# Tuning an antibody against a Ribonuclease 3 domain

The starting design is an antibody Fv modelled against a lysine-rich face of the DRBM domain of Ribonuclease 3 from Zunongwangia profunda. VL sits on a helical stretch, while VH reaches the neighbouring strands.

Target sequence: SYKSLLIEWCQKQKKEFNYQVYEDTGRDELKHFAVKLWIDKKVIAKARATSKKKAEEKASKRAYYALQN

Starting design: VH: EVQLLESGGGLVQPGGSLRLSCAASGFTFSDYYMSWVRQAPGKGLEWVSAIRGDDGNTYYADSVKGRFTISRDNSKNTLYLQMNSLRDEDTAVYYCAKMKDYYSTYYMDDWGQGTLVTVSS VL: DIQMTQSPSSLSASVGDRVTITCQASQDIDDALNWYQQRPGKAPKLLIFEATSLQTGVPSRFSGSGSGTDFTFTISSLQPEDIATYYCQQVLRKPHTFGQGTKLEIK

The two are predicted to dock like this:
Amino acid sequence: SYKSLLIEWCQKQKKEFNYQVYEDTGRDELKHFAVKLWIDKKVIAKARATSKKKAEEKASKRAYYALQN
Amino acid sequence: EVQLLESGGGLVQPGGSLRLSCAASGFTFSDYYMSWVRQAPGKGLEWVSAIRGDDGNTYYADSVKGRFTISRDNSKNTLYLQMNSLRDEDTAVYYCAKMKDYYSTYYMDDWGQGTLVTVSS
Amino acid sequence: DIQMTQSPSSLSASVGDRVTITCQASQDIDDALNWYQQRPGKAPKLLIFEATSLQTGVPSRFSGSGSGTDFTFTISSLQPEDIATYYCQQVLRKPHTFGQGTKLEIK
């Protein structure tokens, strides 16, 4: 999974990470789980999904590609 | 109401420089990512550059990297694009765009009217 | 870079017709795809984000579907004001590439 790949990368690079999960109701009734993914105190990616796990995986995939720049 | 007003376009010779501005209003500017998208006459849309609101990190298409610099002044609610070493292929209408909301940084929901840059040899 | 290929490049249709435009990504982009409308002489306007989600204020005759590499944009009943060029855009990986556009005209 992208979450596992990203956590492993952060551990190898000695970077701190945090998945901040919350409910975001009122924008899309189906995609009400939201995630901010912090790496070294910087938001690297955000995502919304129908479940917590899906939102985390989506944010992790987005972060993975953002960090390859 | 969100408004984005580009300015600074014009005629310039190859190798020249031009600075574009985008005046923003109707939203909390510092909360949003901003981007430049261009469109050559009769052609499609091309993503050029983006800048984050929170930390100011910048991103560029390969075709402009090293020549263009995106920046913002949050105290003036203004986005900039400094264009150096201009080439004929940079001729385009340049659009300023706002990302959809603070948590959805990938969707350009408001666009300016564009400013034309013509690079003529 | 992720290449985005739209089909067709242009089409003509009559008022009331169902119109379908496709967009294919060169690699899997999940649902990270937007659709924009650009009327002649105007700036682009966001219609659909995350492949299927309709932007606020956009008429329900517009819809999007797909995930992965194959995406479809549909106008269920074409109206005269829908004359425009339509663009898809992937937003998984920078640069956030656009498709080449589909020019839609009324017969």

All structures and outcomes here are computed predictions, not laboratory measurements. Numbering is sequential along each chain; binder residues carry VH or VL, and unprefixed residues are the target's.

VL Asp30, VL Asp31 and VL Glu50 form salt bridges with Lys61, Lys58 and Arg62, respectively. VL Leu92 rests against Lys61 and Tyr65, and VL Arg93 also meets Tyr65. VH Asp55 pairs with Lys42, and VH Tyr103 lies against Lys36 and Lys46.

## CDR-L3 and the end of the helix

Problem: VL Arg93 leans on Tyr65, while VL Lys94 has no lasting contact. What happens when VL R93K and VL K94R exchange them?

Solution: Predicted affinity increases greatly, and this variant becomes the current lead. VL Lys93 still meets Tyr65, and VL Arg94 hydrogen-bonds to the backbone of Ala66 and Gln68. Arginine's several donors probably suit the carbonyls exposed where a helix ends, although either mutation may contribute.

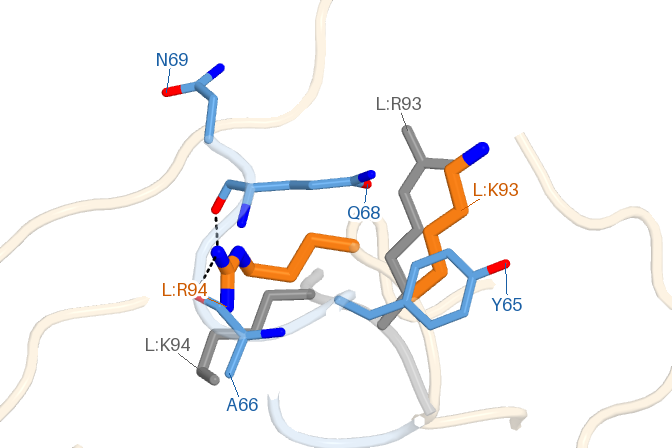
VL R93K and VL K94R near Tyr65, Ala66 and Gln68, with old side chains gray, new ones orange and target residues blue. These views use one predicted model apiece and draw its polar contacts as dashes; the discussion ignores those that don't recur across predictions.

Problem: Framework VL Phe49 has no steady partner, and VL Leu92 touches Lys61 and Tyr65. How does VL F49D with VL L92G fare?

Solution: It scores far below the current lead, and no reliable pose emerges. Glycine may strip away useful nonpolar contact with the helix, though the new framework charge could also hurt.

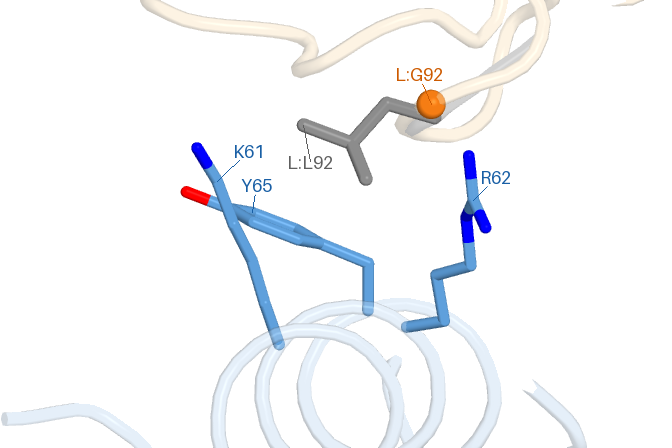
VL L92G, overlaid on the earlier pose, beside Lys61, Arg62 and Tyr65.

Problem: VH Ser104 nestles against Ala45 and Arg62 and hydrogen-bonds to the Lys46 backbone. What if VH S104I accompanies VL L92G, at the Lys61 and Tyr65 contact?

Solution: The pair is predicted to be very damaging. The binder cannot be placed with confidence. Isoleucine lacks serine's hydroxyl and glycine lacks leucine's bulk, so both CDR3 loops may lose their hold.

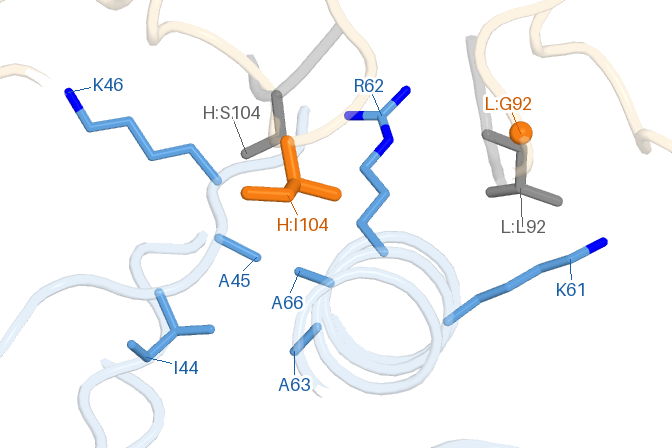
VH S104I and VL L92G with Ala45, Lys46, Lys61 and Arg62.

Problem: VL L92F puts a ring where leucine meets Lys61 and Tyr65, and VL F49I changes a framework residue without steady contacts. What follows?

Solution: This variant is a poorer predicted binder. VL Phe92 keeps both neighbours, VL Ile49 and VL Gln55 reach Arg27, and VH Asp101 pairs with Lys46. However, VL Arg94 loses its bonds to the target backbone, and VL Asp28 its hydrogen bond to Lys61. The mutations may shift VL away from the helix end.

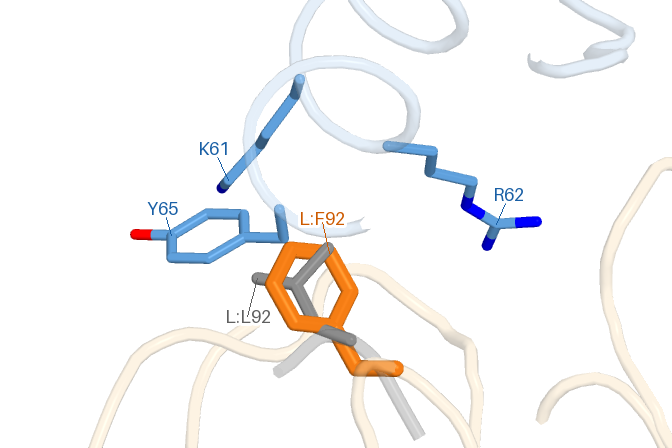
VL L92F beside Lys61, Arg62 and Tyr65.

## The VH loops and the strands

Problem: VH Arg52 sits near the like-charged Lys42, and VH Asp101 has no regular partner. What do VH R52S and VH D101E do?

Solution: They are predicted to be harmless but bring no gain, so the current lead stays. Neither new residue engages the target. VH Thr105 trades its hydrogen bond to Arg62 for packing, and VL Asp30 meets Lys58. The repulsion at Lys42 perhaps costs little.

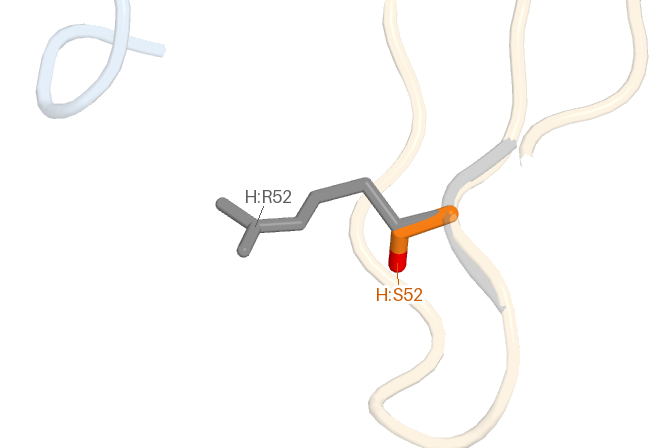
VH R52S, with the old binder overlaid on the new pose and no target residue near enough to draw.

Problem: VH Ser104 contacts Ala45, Lys46 and Arg62, whereas VH Lys100 holds nothing steadily. How does VH S104G with VH K100R compare?

Solution: Predicted affinity decreases. VH Gly104 makes only a backbone hydrogen bond to Arg62, and VH Arg100 stays unengaged. VH Asp101 gains a bridge to Lys46, but VH Tyr103 leaves that residue and VL Arg94 loses its backbone partners. A more flexible CDR-H3 may unsettle the wider interface.

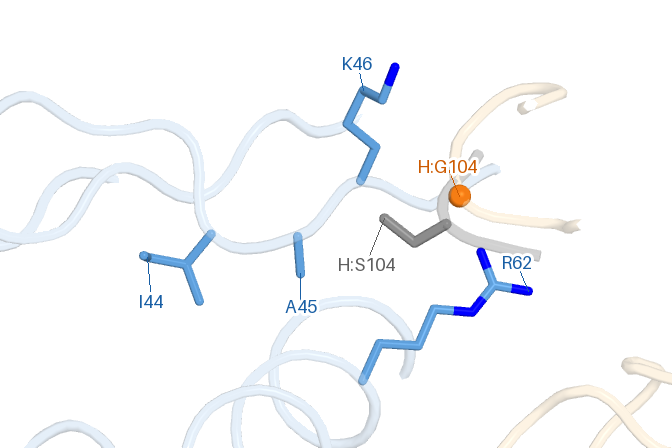
VH S104G among Ile44, Ala45, Lys46 and Arg62.

## CDR-L1 and the basic side of the helix

Problem: VL Asp30 lies against Lys61 in a salt bridge; VL Leu54 has no stable contact. What is the effect of VL D30E with VL L54E?

Solution: The combination is predicted to be harmful. VL Glu30 touches Lys58 and Lys61 without bridging either, VL Asp28 also loses its bridge to Lys61, and VL Glu54 finds no partner. The longer acid may keep the charge but spoil the geometry.

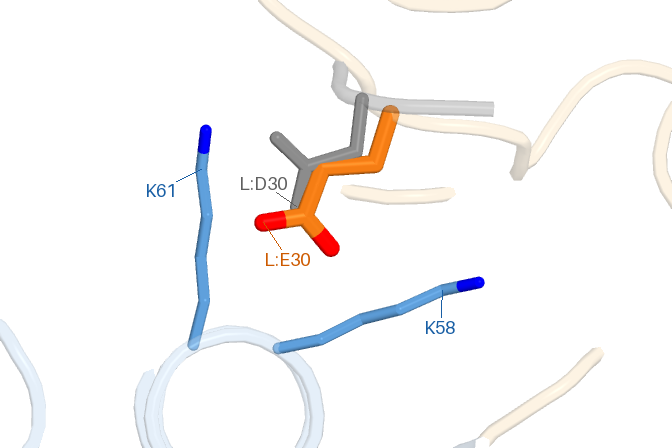
VL D30E beside Lys58 and Lys61.

Problem: VL Ile29 grazes Lys61, and VL Arg94 bonds to the backbone of Ala66 and Gln68. Where do VL I29D and VL R94Y leave the design?

Solution: It scores far below the current lead. Neither replacement holds the target, and VL Asp30 switches its bridge from Lys61 to Arg62. Tyrosine probably cannot reproduce arginine's bonding, while aspartate may disturb a position that usually supports CDR-L1 from within.

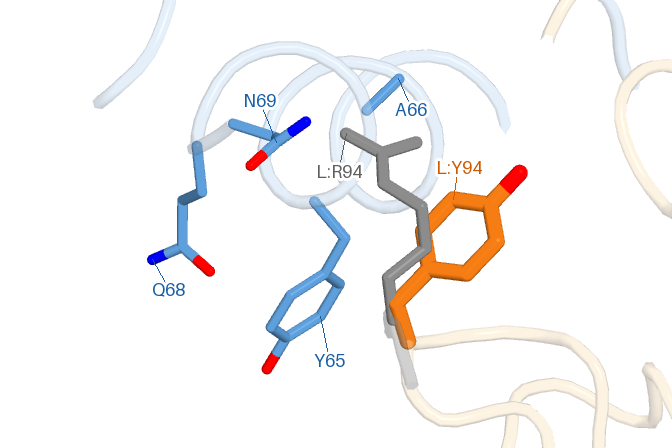
VL R94Y near Tyr65, Ala66, Gln68 and Asn69.

Problem: In the current lead, VL Asp31 bridges Lys58 and Arg62, while VL Thr56 is unengaged. What comes of VL D31W plus VL T56Y?

Solution: Predicted affinity decreases sharply. VL Trp31 merely rests on Lys58, and VL Tyr56 adds no contact. An aromatic surface seems a poor exchange for a charge between two basic residues.

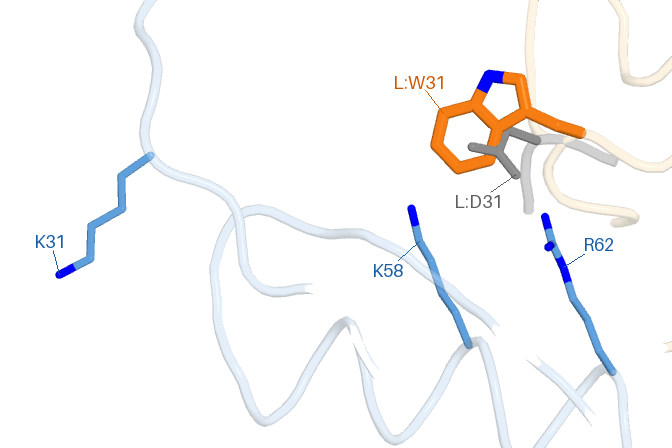
VL D31W with the target's Lys31, Lys58 and Arg62.

Problem: VL D31E lengthens the acid that bridges Lys58 and Arg62, and VH Y102I replaces a residue hydrogen-bonded to Arg48. How does this variant do?

Solution: Both mutations together are predicted to be tolerated, and the current lead is unchanged. VL Glu31 keeps the Lys58 bridge. VH Ile102 leaves Arg48 and VH Thr105 loses its bond to Arg62, while VL Ser53 gains one to Arg27. An acid facing Lys58 may be enough here.

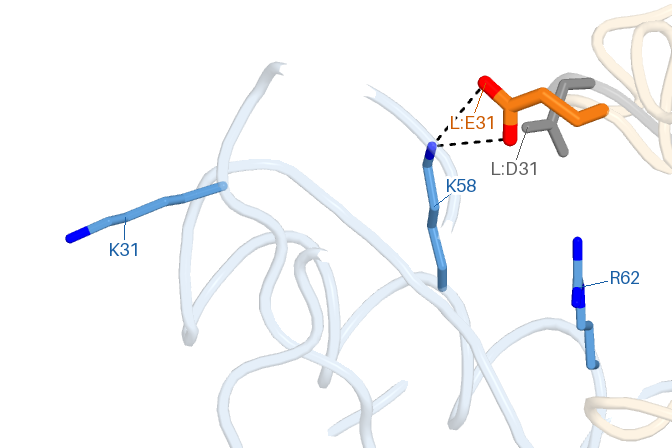
VL D31E with the target's Lys31, Lys58 and Arg62.

## Loops spanning strand and helix

Problem: VH Tyr103 lies along Lys46, Ala47 and Arg48 and hydrogen-bonds to Asp24 and, through its backbone, Arg62. VL Leu92 touches Lys61 and Tyr65. What do VH Y103G and VL L92D bring?

Solution: The result is a much poorer predicted binder, with no trustworthy pose. Losing two packing side chains probably outweighs any attraction between the new acid and the basic helix.

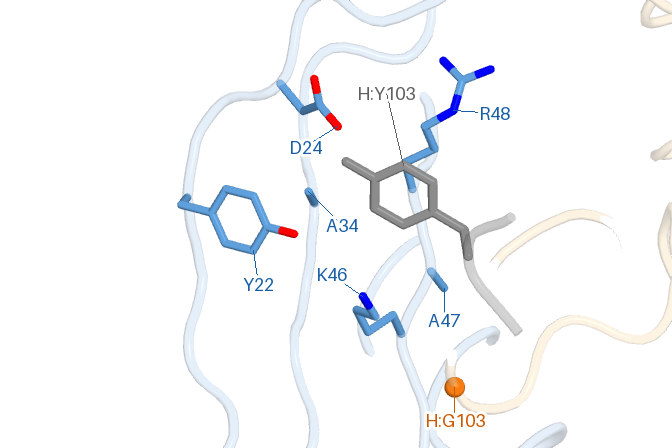
VH Y103G, overlaid on the earlier pose, near Asp24, Lys46, Ala47 and Arg48.

Problem: VL D30Y replaces a salt-bridge partner of Lys61, and VL L54A trims a residue with no steady contact. What is predicted?

Solution: The pair is predicted to be highly harmful. Its placement is uncertain, so no new contacts can be read. Tyrosine may be too bulky this close to the helix.

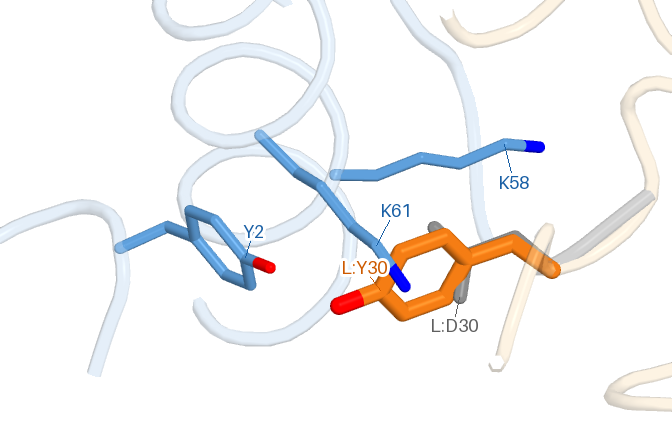
VL D30Y, overlaid on the earlier pose, with Tyr2, Lys58 and Lys61.

Problem: VH Ser104 sits among Ala45, Lys46 and Arg62, and VL Ile29 just brushes Lys61. How do VH S104K and VL I29Y perform?

Solution: Predicted affinity decreases steeply, and the complex has no dependable arrangement. Lysine would bring length and positive charge into an already basic spot, and tyrosine could distort CDR-L1.

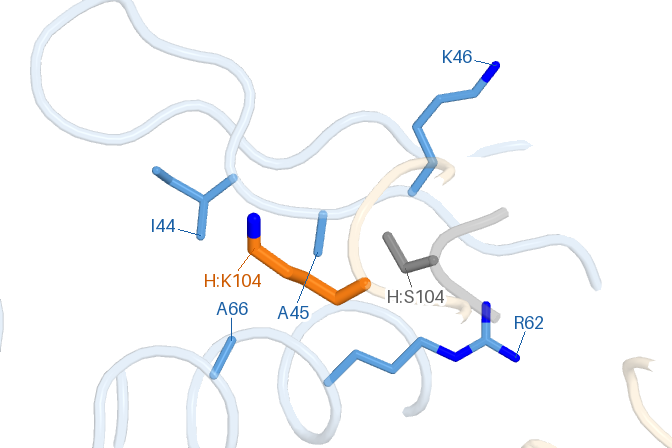
VH S104K near Ile44, Ala45, Lys46 and Arg62.

Problem: What if that serine, beside Ala45, Lys46 and Arg62, undergoes VH S104Y, while VL L54V alters an unengaged leucine?

Solution: This variant scores far below the current lead. VH Tyr104 lies on Ile44 and Ala45 without serine's hydrogen bond, and VL Val54 stays unengaged. Hydrogen bonds from VH Thr105 to Arg62 and VL Asp28 to Lys61 disappear, suggesting that the ring pushes the binder off the helix.

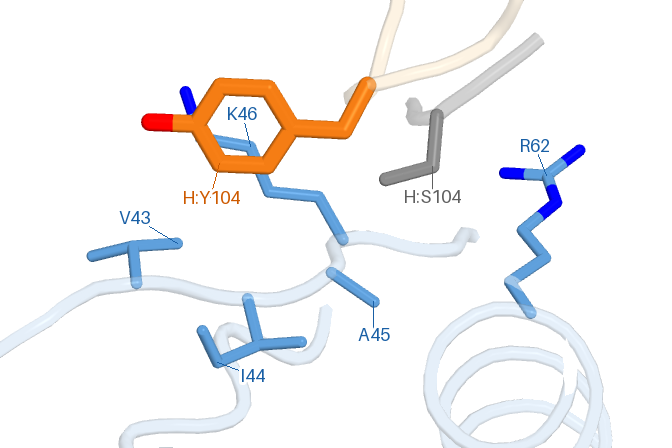
VH S104Y beside Val43, Ile44, Ala45, Lys46 and Arg62.

## Around CDR-L1 and the CDR3 loops

Problem: VL Asp28 holds Lys61 by a salt bridge and a backbone hydrogen bond, and VL Lys93 leans on Tyr65. What follows from VL D28E with the reversion VL K93R?

Solution: The variant is a poorer predicted binder. VL Glu28 scarcely reaches Lys61, while VL Arg93 keeps the Tyr65 contact. The loosened hold on Lys61 is a plausible cause, but the reversion may matter too.

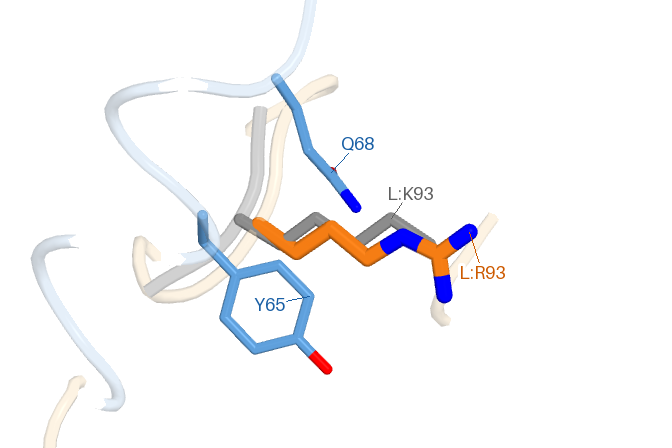
VL K93R beside Tyr65 and Gln68.

Problem: VL Asp30 bridges Lys61, and VL Asp31 bridges Lys58 and Arg62. What happens with VL D30Q and VL D31E?

Solution: The pair is predicted to be advantageous and is carried forward in a new current lead. VL Gln30 rests on Lys58 and hydrogen-bonds to its backbone and to Arg62, while VL Glu31 bridges Lys58. VH Ser104 gains packing and a backbone-to-backbone bond with Ile44, and VH Thr105 swaps its Arg62 bond for packing. Unlike a carboxylate, an amide both donates and accepts hydrogen bonds, which may explain the fit, although glutamine is never tried alone.

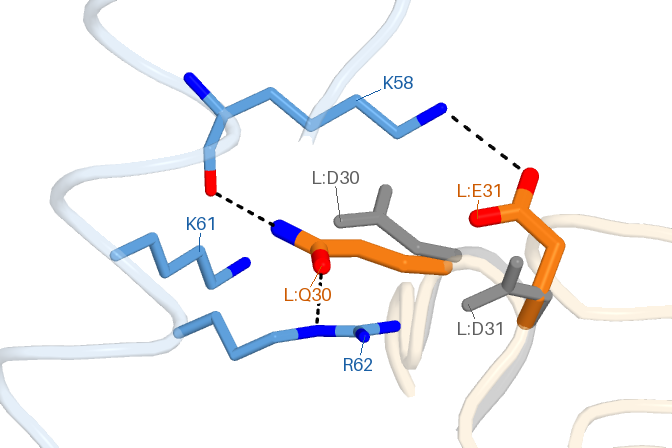
VL D30Q and VL D31E near Lys58, Lys61 and Arg62, with the old binder overlaid on the new pose.

Problem: Neither VH Lys100 nor VL Val91 touches the target consistently. What do VH K100R and VL V91G change?

Solution: The variant scores about level with the current lead and is not adopted. Both positions remain unengaged, which may explain the indifference, although VH Ser104 loses its packing against Ile44.

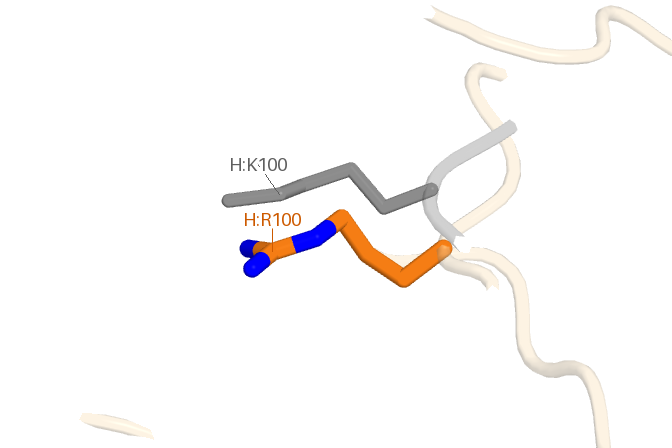
VH K100R, with no target residue near enough to draw.

## The whole interface

The best design carries VL D30Q, VL D31E, VL R93K and VL K94R. It is a far better predicted binder than the start, with a confidently modelled interface.

Final design: VH: EVQLLESGGGLVQPGGSLRLSCAASGFTFSDYYMSWVRQAPGKGLEWVSAIRGDDGNTYYADSVKGRFTISRDNSKNTLYLQMNSLRDEDTAVYYCAKMKDYYSTYYMDDWGQGTLVTVSS VL: DIQMTQSPSSLSASVGDRVTITCQASQDIQEALNWYQQRPGKAPKLLIFEATSLQTGVPSRFSGSGSGTDFTFTISSLQPEDIATYYCQQVLKRPHTFGQGTKLEIK

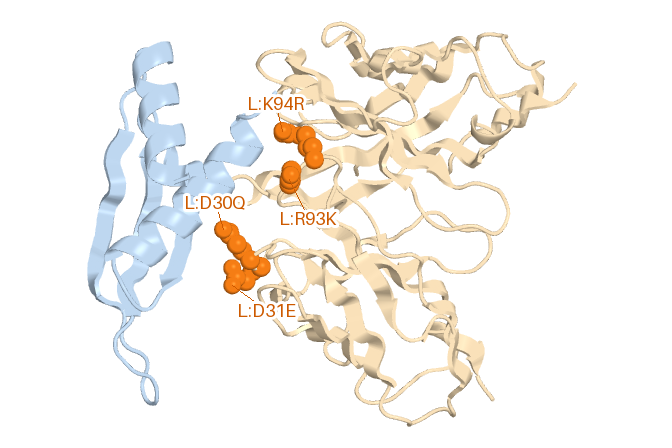
The final complex, with the target pale blue, the binder pale orange and side chains that differ from the start as orange spheres.

At the helix end, the predictions favor VL Arg94, which finally bonds to the backbone of Tyr65, Ala66 and Gln68, together with VL Lys93 against Tyr65. VL Leu92 supplies a medium-sized nonpolar surface for Arg62 and Tyr65, and VH Tyr59 meets Asn69.

Along the basic helix, they favor acids at VL positions 31 and 50, facing Lys58 and Arg62, with a hydrogen-bonding glutamine at VL position 30. Beside the strand, they favor aromatic VH Tyr103 over Val43, Ala45 and Lys46, and small, polar VH Ser104 between Ile44 and Arg62, with VH Thr105 also against Arg62.

Because the mutations come in pairs, blame for any one is tentative. Still, the predictions favor avoiding glycine or large residues at VH position 104, glycine at VH position 103, aromatics at VL positions 30, 31 and 94, and replacement of VL Ile29 or VL Leu92. Even on this basic surface, added negative charge appears less useful than side chains of fitting length and hydrogen-bonding ability.